The target is a methyltransferase small domain-containing protein from a Euryarchaeota archaeon.

Target sequence: MVFDLCAGNGILGLGALKIGSSSVVLVETDPERSRCSARNAEKMSEKVREIDTTWRQLGTHPVIQEIDEGSVIVATCHIDGPAVWTMNEAVVLMNPPFGTVIKGSDRAPIKAACAMKPRMIEIMHSRHATHLKSLVESGGYLVERRFNAEFDLPRQAEHHVSERSHTDVSVWRCVPQRSML

Starting antibody Fv, with heavy and light chains each numbered sequentially: VH: DVQLQESGPSLVKPSQTLSLTCSVTGDSVNNYSWSWIRKFPGNRLEYMGYVFNKEDIFYNPSLKSRISITRDTSKNQYYLDLNSVTTEDTATYYCANRKLLYWGQGTLVTVSA VL: DIVLTQSPATLSVTPGNSVSLSCRASQSVDDELHWYQQKSHESPRLLIKYASIRLSGIPSRFSGSGSGTDFTLSINSVETEDFGMYFCQQSYTDNRTFGGGTKLEIK

The two are predicted to dock like this:
């Protein structure tokens, strides 16, 4: 199961679905972006569900607990704190807001991802975002590897183009500290 | 499988409120946005609106002052209320999800004196 | 409102021949145009979503094309079970609208 936090148009989570057979949960606070991600999901799956829930209840929602293979769940909600639920078998993908390079704007989503205790977190962020290392370490994770994002990301039928330059973007792969022992 | 079934009166008098129920089985009413559609004599389809939650509701502007779509999760049902009906509201009424993939069987409602 | 104009209103075809049904939108709907079949005494059945994506279980003789304002539903080698009404529908706006329909008649 893949969680795409700060999903936007869903490009990361839906890309994971396209190359895998697992299920995807798209989490986005903005209703217009969430609706866009739902439209993009509908082009890839006949098992798309939009659920009415909060971040606090998301991980225990019956649809999530009983998710079918190939399903896409779209949750329009605000990540307003650490998760009070866990998803140890999940992979978390995220492209948090960093266009303004503002301290703290990405902290809550990253802390929330760590609190879910997933088996892996992949964060798309600036290659110079040195605060990520200490932030994920405080949540029990460490940066296993960093990849340069010099390739084009898959685009969905939605023509919402990212405003960020990909020349300064990297993928930060994070794993639980204790699984490295 | 998701299944939808309309229920309600087949005959309503002008000026009354038309009230229909859609019963959902095979999934929770909370898991989708739900719509009402009607088909007039002569094969014209009209989208009436949908409900997802308090902040994500749509009503067709032609019906906006007369229509209400609500849901009851404890009964796994959602409802259409259409106020002040006229003979021009005679149609077959369908419940469906917002994506219009799952449809009920339809129920004919006749508005006449 | 976005007006969808379907043509022709009626299409008579000998089984085995191919047909094309037209839907024209009064303004661009991008790819948010969907095609439905409705047989007598049945509910509408979604055939094609987003102009060209065929639903699972729909025969491969059905295909859709177009974008913007001009859309086509094609049926290769029409079968007797294909008789009925065909509607286009746009979801570009919340005020979703349907075309007036094309009646497909089998000779």
């Amino acid at each position: 199961m893949v969680f795409d936090l700060c999903a936007g148009n869903g490009i990361l989570g839906l890309g994971a679905l396209k190359i895998g057979s697992s299920s995807v949960v798209l989490v986005e606070t903005d209703p217009e972006r969430s609706r866009c991600s739902a439209r993009n999901a509908e082009k890839m799956s006949e098992k798309v569900r939009e659920i009415d829930t909060t971040w606090r209840q998301l991980g225990t929602h019956p649809v999530i607990q009983e998710i079918d293979e190939g399903s896409v769940i779209v949750a329009t909600c605000h990540i307003d704190g650490p998760a009070v639920w866990t998803m140890n078998e999940a992979v978390v993908l995220m492209n948090p807001p960093f266009g303004t390079v503002i301290k703290g704007s990405d902290r809550a989503p990253i802390k929330a991802a760590c609190a879910m205790k997933p088996r892996m977190i992949e964060i798309m962020h600036s290659r110079h975002a040195t605060h990520l290392k200490s932030l994920v370490e405080s949540g029990g994770y460490l940066v296993e590897r960093r990849f340069n994002a010099e390739f084009d990301l898959p685009r969905q039928a939605e023509h919402h183009v990212s405003e960020r330059s990909h020349t300064d973007v990297s993928v930060w792969r994070c794993v639980p500290q204790r699984s490295m022992l | 499988d998701v299944q939808l079934q309309e229920s309600g009166p087949s005959l309503v008098k002008p000026s009354q409120t038309l009230s229909l129920t859609c019963s959902v089985t095979g999934d929770s009413v909370n898991n989708y946005s739900w719509s009402w559609i009607r088909k007039f004599p002569g094969n014209r389809l009209e989208y009436m609106g949908y409900v997802f939650n308090k902040e994500d509701i749509f009503y067709n502007p032609s019906l906006k002052s007369r229509i209400s779509i609500t849901r009851d999760t404890s009964k796994n049902q959602y409802y259409l209320d259409l106020n002040s009906v006229t003979t021009e509201d005679t149609a077959t009424y369908y419940c469906a999800n917002r994506k219009l993939l799952y449809w009920g069987q339809g129920t004919l409602v006749t508005v006449s004196a | 409102d976005i007006v969808l104009t379907q043509s022709p209103a009626t299409l008579s075809v000998t089984p085995g021949n191919s047909v094309s049904l037209s839907c024209r939108a009064s303004q661009s709907v991008d790819d948010e145009l969907h095609w439905y079949q409705q047989k007598s005494h049945e509910s509408p059945r979604l055939l094609i979503k987003y102009a060209s994506i065929r639903l699972s279980g729909i025969p491969s003789r059905f295909s859709g094309s177009g974008s913007g304002t001009d859309f086509t539903l094609s049926i290769n080698s029409v079968e007797t079970e294909d008789f009925g009404m065909y509607f286009c529908q746009q979801s570009y706006t919340d005020n979703r609208t349907f075309g007036g329909g094309t009646k497909l008649e089998i000779k």

All structures and binding outcomes here are computed predictions, not measurements.

Once light Y50F and S56R are introduced together in CDR-L2, the predicted interaction with the target weakens sharply. In the starting design, light Y50 rests against target E42 and K43, while light S56 hydrogen-bonds to target E46 through both backbone and side chain. The variant cannot be placed reliably on the target. Either the missing tyrosine hydroxyl or the bulky arginine could be responsible.

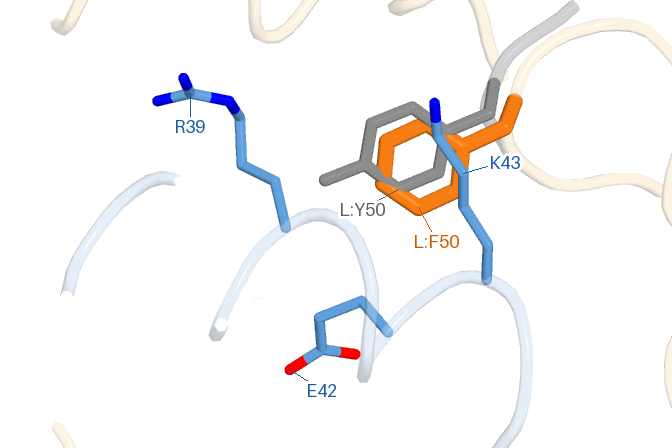
Light Y50F beside target R39, E42 and K43, with the old side chain gray, the new one orange and target residues blue. The close-ups each come from a single predicted structure, whose polar contacts are dashed; a bond that most other predictions lack is treated as absent in the text.

Heavy R98Y, placed in the starting design, shifts predicted binding very unfavorably. This CDR-H3 arginine forms a salt bridge with target E50, which a neutral tyrosine cannot reproduce. That loss may matter in this background, but the variant has no dependable modelled position to confirm it.

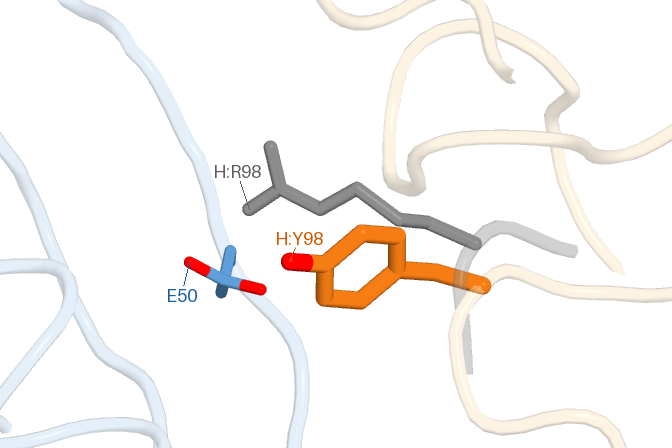
Heavy R98Y beside target E50.

With heavy N31S, predicted affinity improves over the starting design. The CDR-H1 asparagine lies against target V63, whereas the serine lies against target R49 and makes a backbone-to-backbone hydrogen bond with target E50. The smaller side chain may help the loop settle along this target strand. The replacement is carried forward.

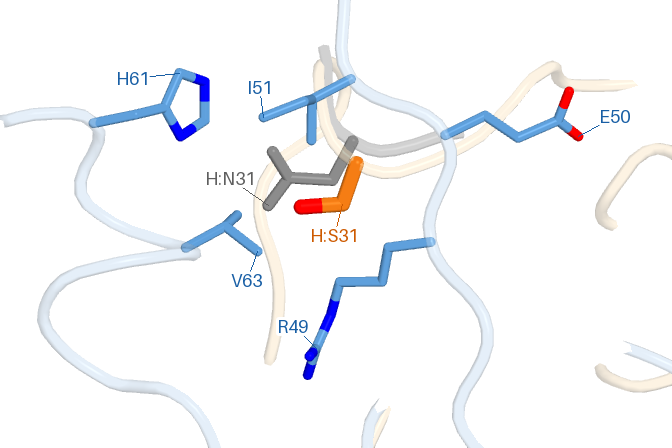
Heavy N31S with target R49, E50, I51, H61 and V63.

Heavy D56Y sends predicted binding steeply downward from the best design so far. The aspartate, in CDR-H2, only grazes target R35, and the variant finds no reliable binding position. An acid may suit the surroundings of that arginine better than a large ring does, though so faint a contact hardly explains the size of the drop.

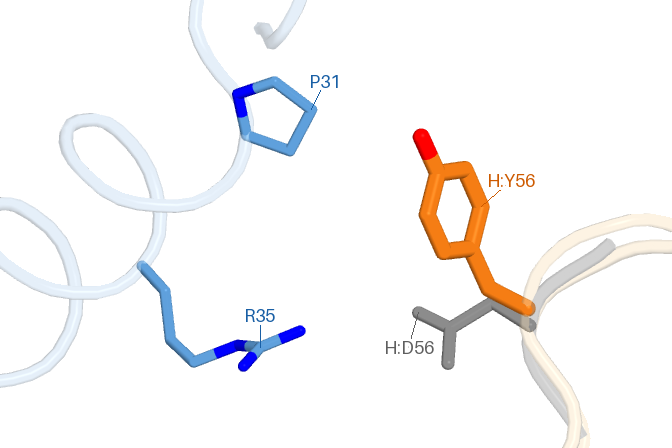
Heavy D56Y near target P31 and R35.

The heavy Y32R variant is predicted to bind worse than the best design so far. The CDR-H1 tyrosine lies against target R49, and aromatic rings are good partners for arginine's flat, charged end. The replacement puts another positive charge close to that target residue, so repulsion is a likely cause.

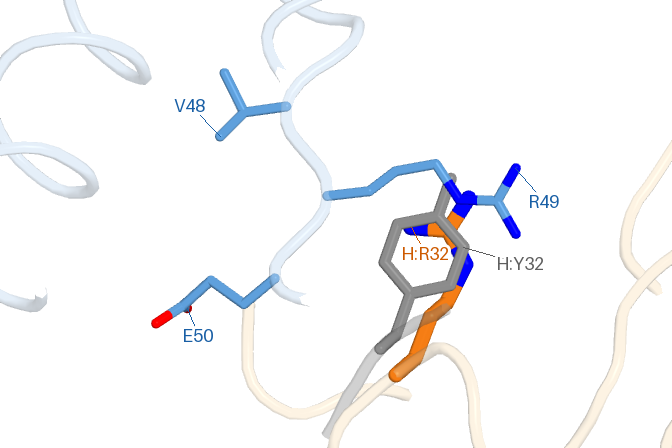
Heavy Y32R with target V48, R49 and E50.

Heavy K99A outperforms the best design so far in predicted binding. The CDR-H3 lysine presses against target E42 without forming a salt bridge, and the alanine only brushes it. Elsewhere, heavy Y32 gains a backbone-to-backbone hydrogen bond with target E50 and heavy F52 reaches target T76, while heavy framework R71 loses its salt bridge to target D52. Removing a long side chain may let the neighboring loops seat better. The alanine joins heavy S31 in the best design so far.

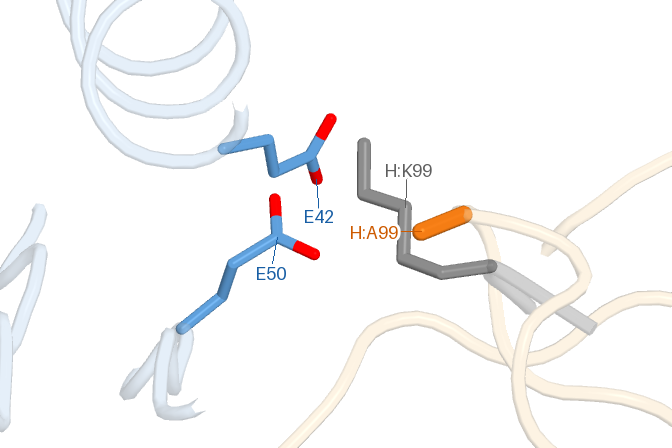
Heavy K99A with target E42 and E50.

Once light D31P is introduced, the modelled interaction weakens. The CDR-L1 aspartate forms a salt bridge with K43 on a target helix, and the proline keeps only marginal contact with that lysine. Losing the charge pair is the simplest explanation, although proline may also constrain the loop.

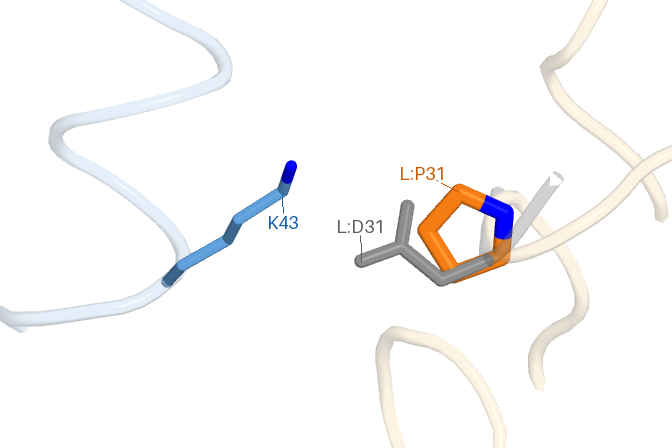
Light D31P beside target K43.

Heavy S31Y, placed in the best design so far, leaves predicted binding about where it was. The tyrosine keeps the serine's contact with target R49 and its backbone bond to target E50, and also reaches target I51, H61 and V63. Meanwhile, light framework K49 loses a hydrogen bond to the backbone of target S45. Covering more surface brings no clear net benefit, and the serine stays.

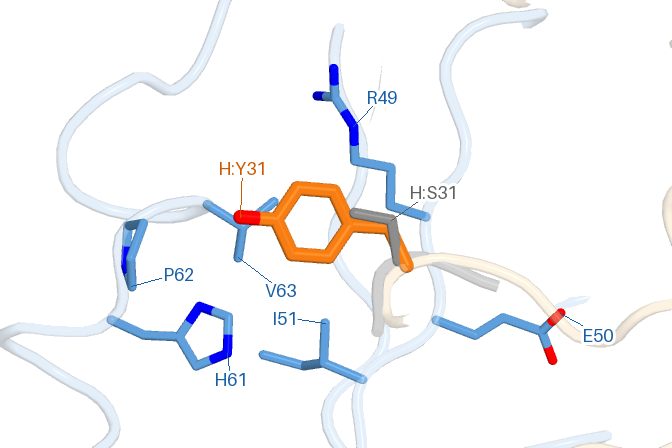
Heavy S31Y with target R49, E50, I51, H61, P62 and V63.

With heavy S31N and R98Y together, predicted affinity improves over the best design so far. The restored asparagine keeps the serine's contacts with target R49 and E50. Heavy position 98 changes partners: the arginine has salt bridges to target E42 and E50, while the tyrosine lies against target R35 and R39. Heavy S33 gains a hydrogen bond to target R35, heavy E55 meets target P31, and heavy A99 closes on target E42. Light Y50 loses its contacts with target E42, and light I53 its contact with target K43.

The gain cannot be assigned to either replacement alone. However, this sequence differs from the earlier heavy R98Y variant only by heavy K99A, which suggests that the tyrosine needs the smaller or uncharged neighbor. Both replacements are carried forward.

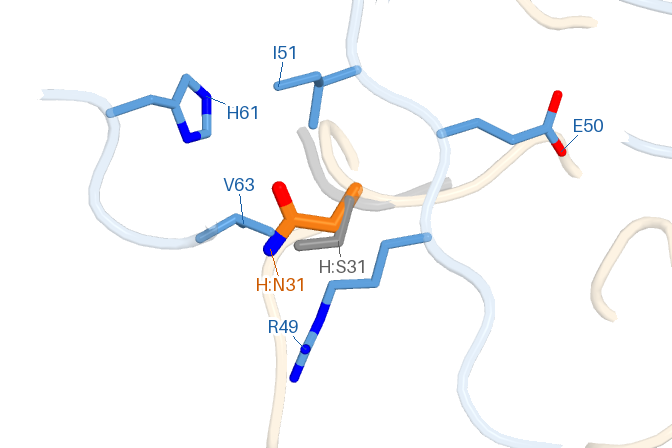
Heavy S31N with target R49, E50, I51, H61 and V63.

Heavy N31T combined with heavy E55R moves predicted binding far below the best design so far. Beforehand, heavy N31 holds to target R49 and E50, and heavy E55 in CDR-H2 rests on target P31. The variant yields no trustworthy arrangement. A branched threonine might disturb the backbone pairing, or the new positive charge might be unwelcome near target R35, but the two effects are not separated.

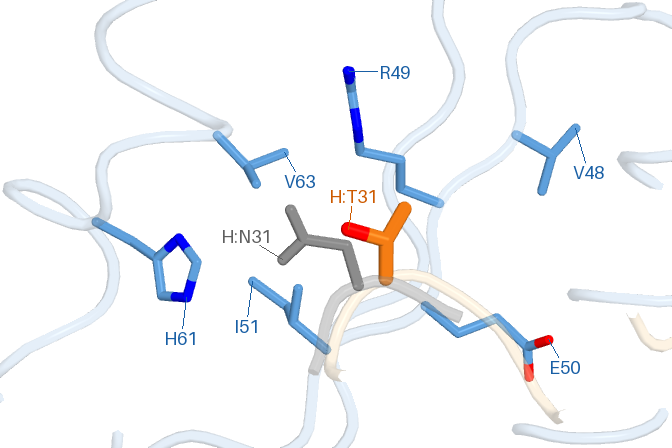
Heavy N31T, laid onto the earlier design's pose, with target V48, R49, E50, I51, H61 and V63.

The variant with heavy N30R and E55D is predicted to bind much like the best design so far. Heavy position 30, in CDR-H1, only skims target E50 and I51 with either side chain. The shorter acid at heavy 55 keeps both the charge and the contact with target P31, while heavy F52 loses touch with target T76. A peripheral change paired with a conservative one plausibly alters little, and neither is kept.

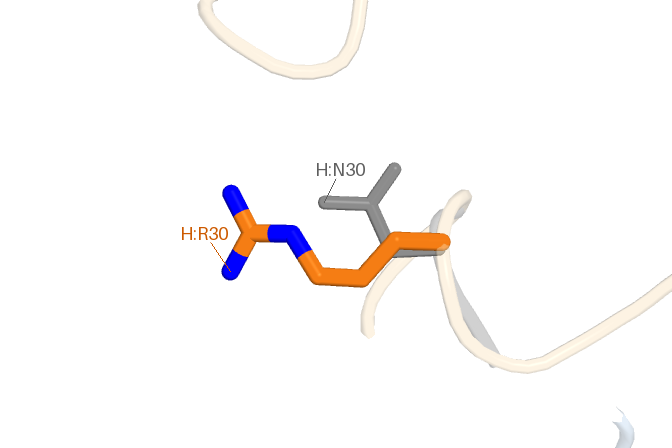
Heavy N30R, with no target residue close enough to be drawn.

Heavy D27L with light Y50W falls far short of the best design so far in predicted binding. Heavy D27 in CDR-H1 forms a salt bridge with target R49. Light Y50 hydrogen-bonds to the backbone of target R39 and leans on target K43. Leucine removes the charge, and tryptophan exchanges the hydroxyl-bearing ring for a larger one. With no credible placement for the variant, either could account for the drop.

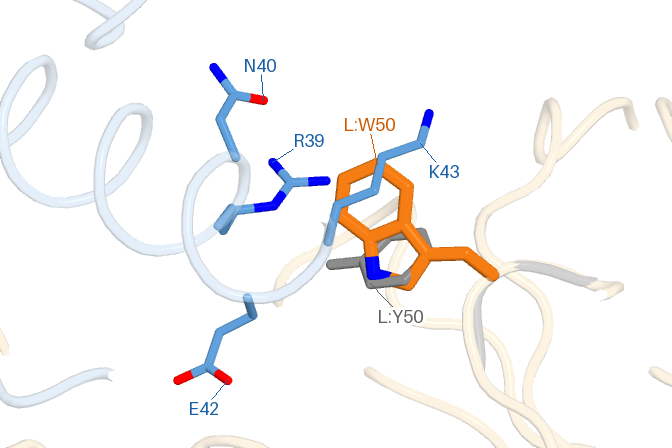
Light Y50W, laid onto the earlier design's pose, with target R39, N40, E42 and K43.

Once heavy D56Y is introduced into the current background, the predicted interaction weakens greatly. The aspartate now lies against target R35 and forms a salt bridge with it. The tyrosine touches target P31, E32 and R35 but cannot pair charges. Heavy F52 gains contact with target S34, R35 and A38 and leaves target I51, while heavy S33 loses its hydrogen bonds to target R35 and E50. Since this replacement fares badly even where the aspartate has no salt bridge, disruption by the bulky ring may matter alongside the lost charge.

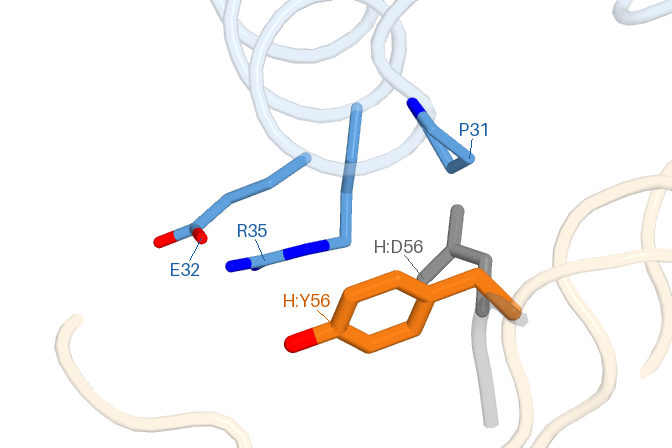
Heavy D56Y with target P31, E32 and R35.

Heavy L101R, placed in the best design so far, shifts predicted binding favorably. The CDR-H3 leucine scarcely reaches E46 in a target loop. The arginine lies along that glutamate, forms a salt bridge with it and hydrogen-bonds to its backbone. Its length and charge appear to engage a partner that leucine leaves largely unused. The replacement is carried forward.

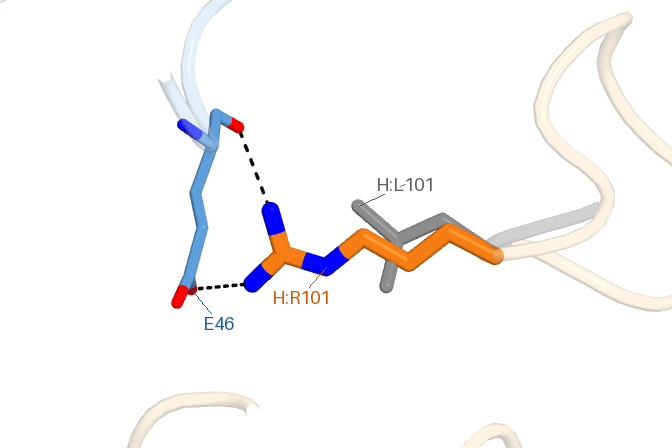
Heavy L101R beside target E46.

With heavy Y50I, predicted affinity falls greatly from the best design so far. This CDR-H2 tyrosine lies against target R35, and the isoleucine variant has no reliable bound arrangement. A shorter, branched side chain probably cannot supply the flat aromatic surface that suits the arginine.

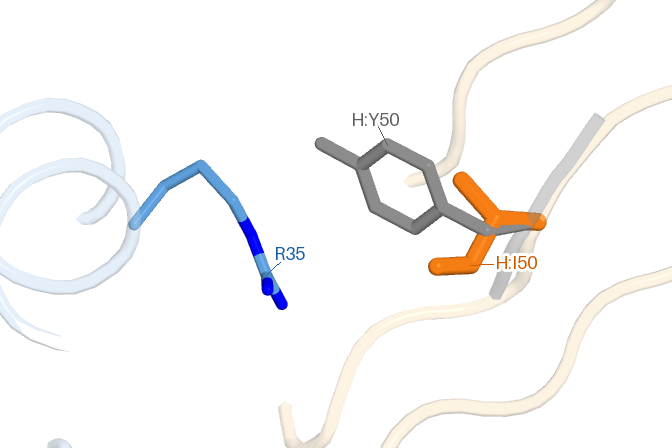
Heavy Y50I, laid onto the earlier design's pose, beside target R35.

Light Y50N takes predicted binding sharply downward. The tyrosine hydrogen-bonds to the backbone of target R39 and sits against target E42 and K43, while the variant cannot be positioned with any certainty. Asparagine can form hydrogen bonds but likely lacks the reach and surface needed here. Unlike the paired phenylalanine and tryptophan variants, this one isolates the position.

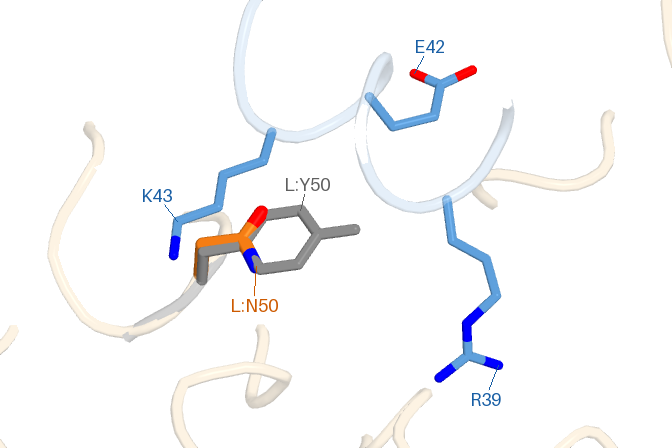
Light Y50N, laid onto the earlier design's pose, with target R39, E42 and K43.

The best design overall differs from the start by heavy R98Y, K99A and L101R, with heavy position 31 back at asparagine. It is predicted to bind far better than the starting design, and its interface is modelled with confidence.

Final sequence: VH: DVQLQESGPSLVKPSQTLSLTCSVTGDSVNNYSWSWIRKFPGNRLEYMGYVFNKEDIFYNPSLKSRISITRDTSKNQYYLDLNSVTTEDTATYYCANYALRYWGQGTLVTVSA VL: DIVLTQSPATLSVTPGNSVSLSCRASQSVDDELHWYQQKSHESPRLLIKYASIRLSGIPSRFSGSGSGTDFTLSINSVETEDFGMYFCQQSYTDNRTFGGGTKLEIK

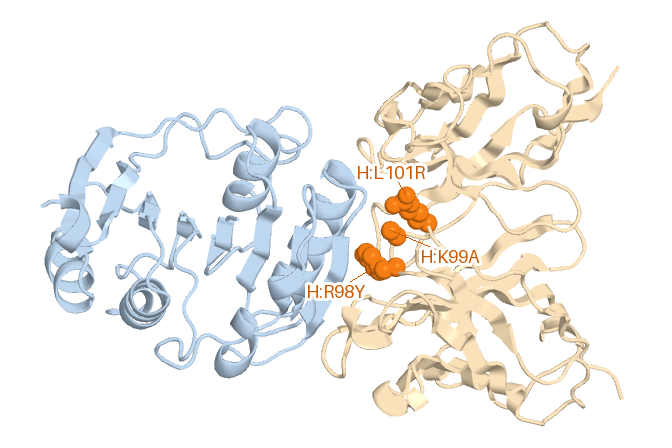
The final complex, with the target pale blue, the binder pale orange and side chains that differ from the start as orange spheres.

Along the target helix bearing R35, R39, E42 and K43, the predictions favor aromatic rings supported by acids. Tyrosines at heavy 50 and 98 meet the arginines, and light Y50 spans target R39, E42 and K43. Heavy D56, light E32 and light D31 pair with target R35, R39 and K43 respectively, though light E32 is never varied. Tyrosine at heavy 98 is favored only in the background with a small alanine at heavy 99.

Along the target strand from R49 to D52, the favored design uses backbone hydrogen bonds from heavy 31 and 32, a ring at heavy 32 and an acid at heavy 27 beside target R49, and the unvaried heavy F52 and N53 farther along. Heavy 31 accommodates asparagine, serine or tyrosine. Target E46 favors a long, positive side chain at heavy 101, alongside hydrogen bonds from light S56.

The predictions argue against a positive charge facing target R49, a bulky ring at heavy 56, proline in place of the acid at light 31, and trading either chain's Y50 for a smaller nonaromatic residue. Added contact alone is no guarantee of better predicted binding, especially when it comes at the cost of existing hydrogen bonds or charge pairs.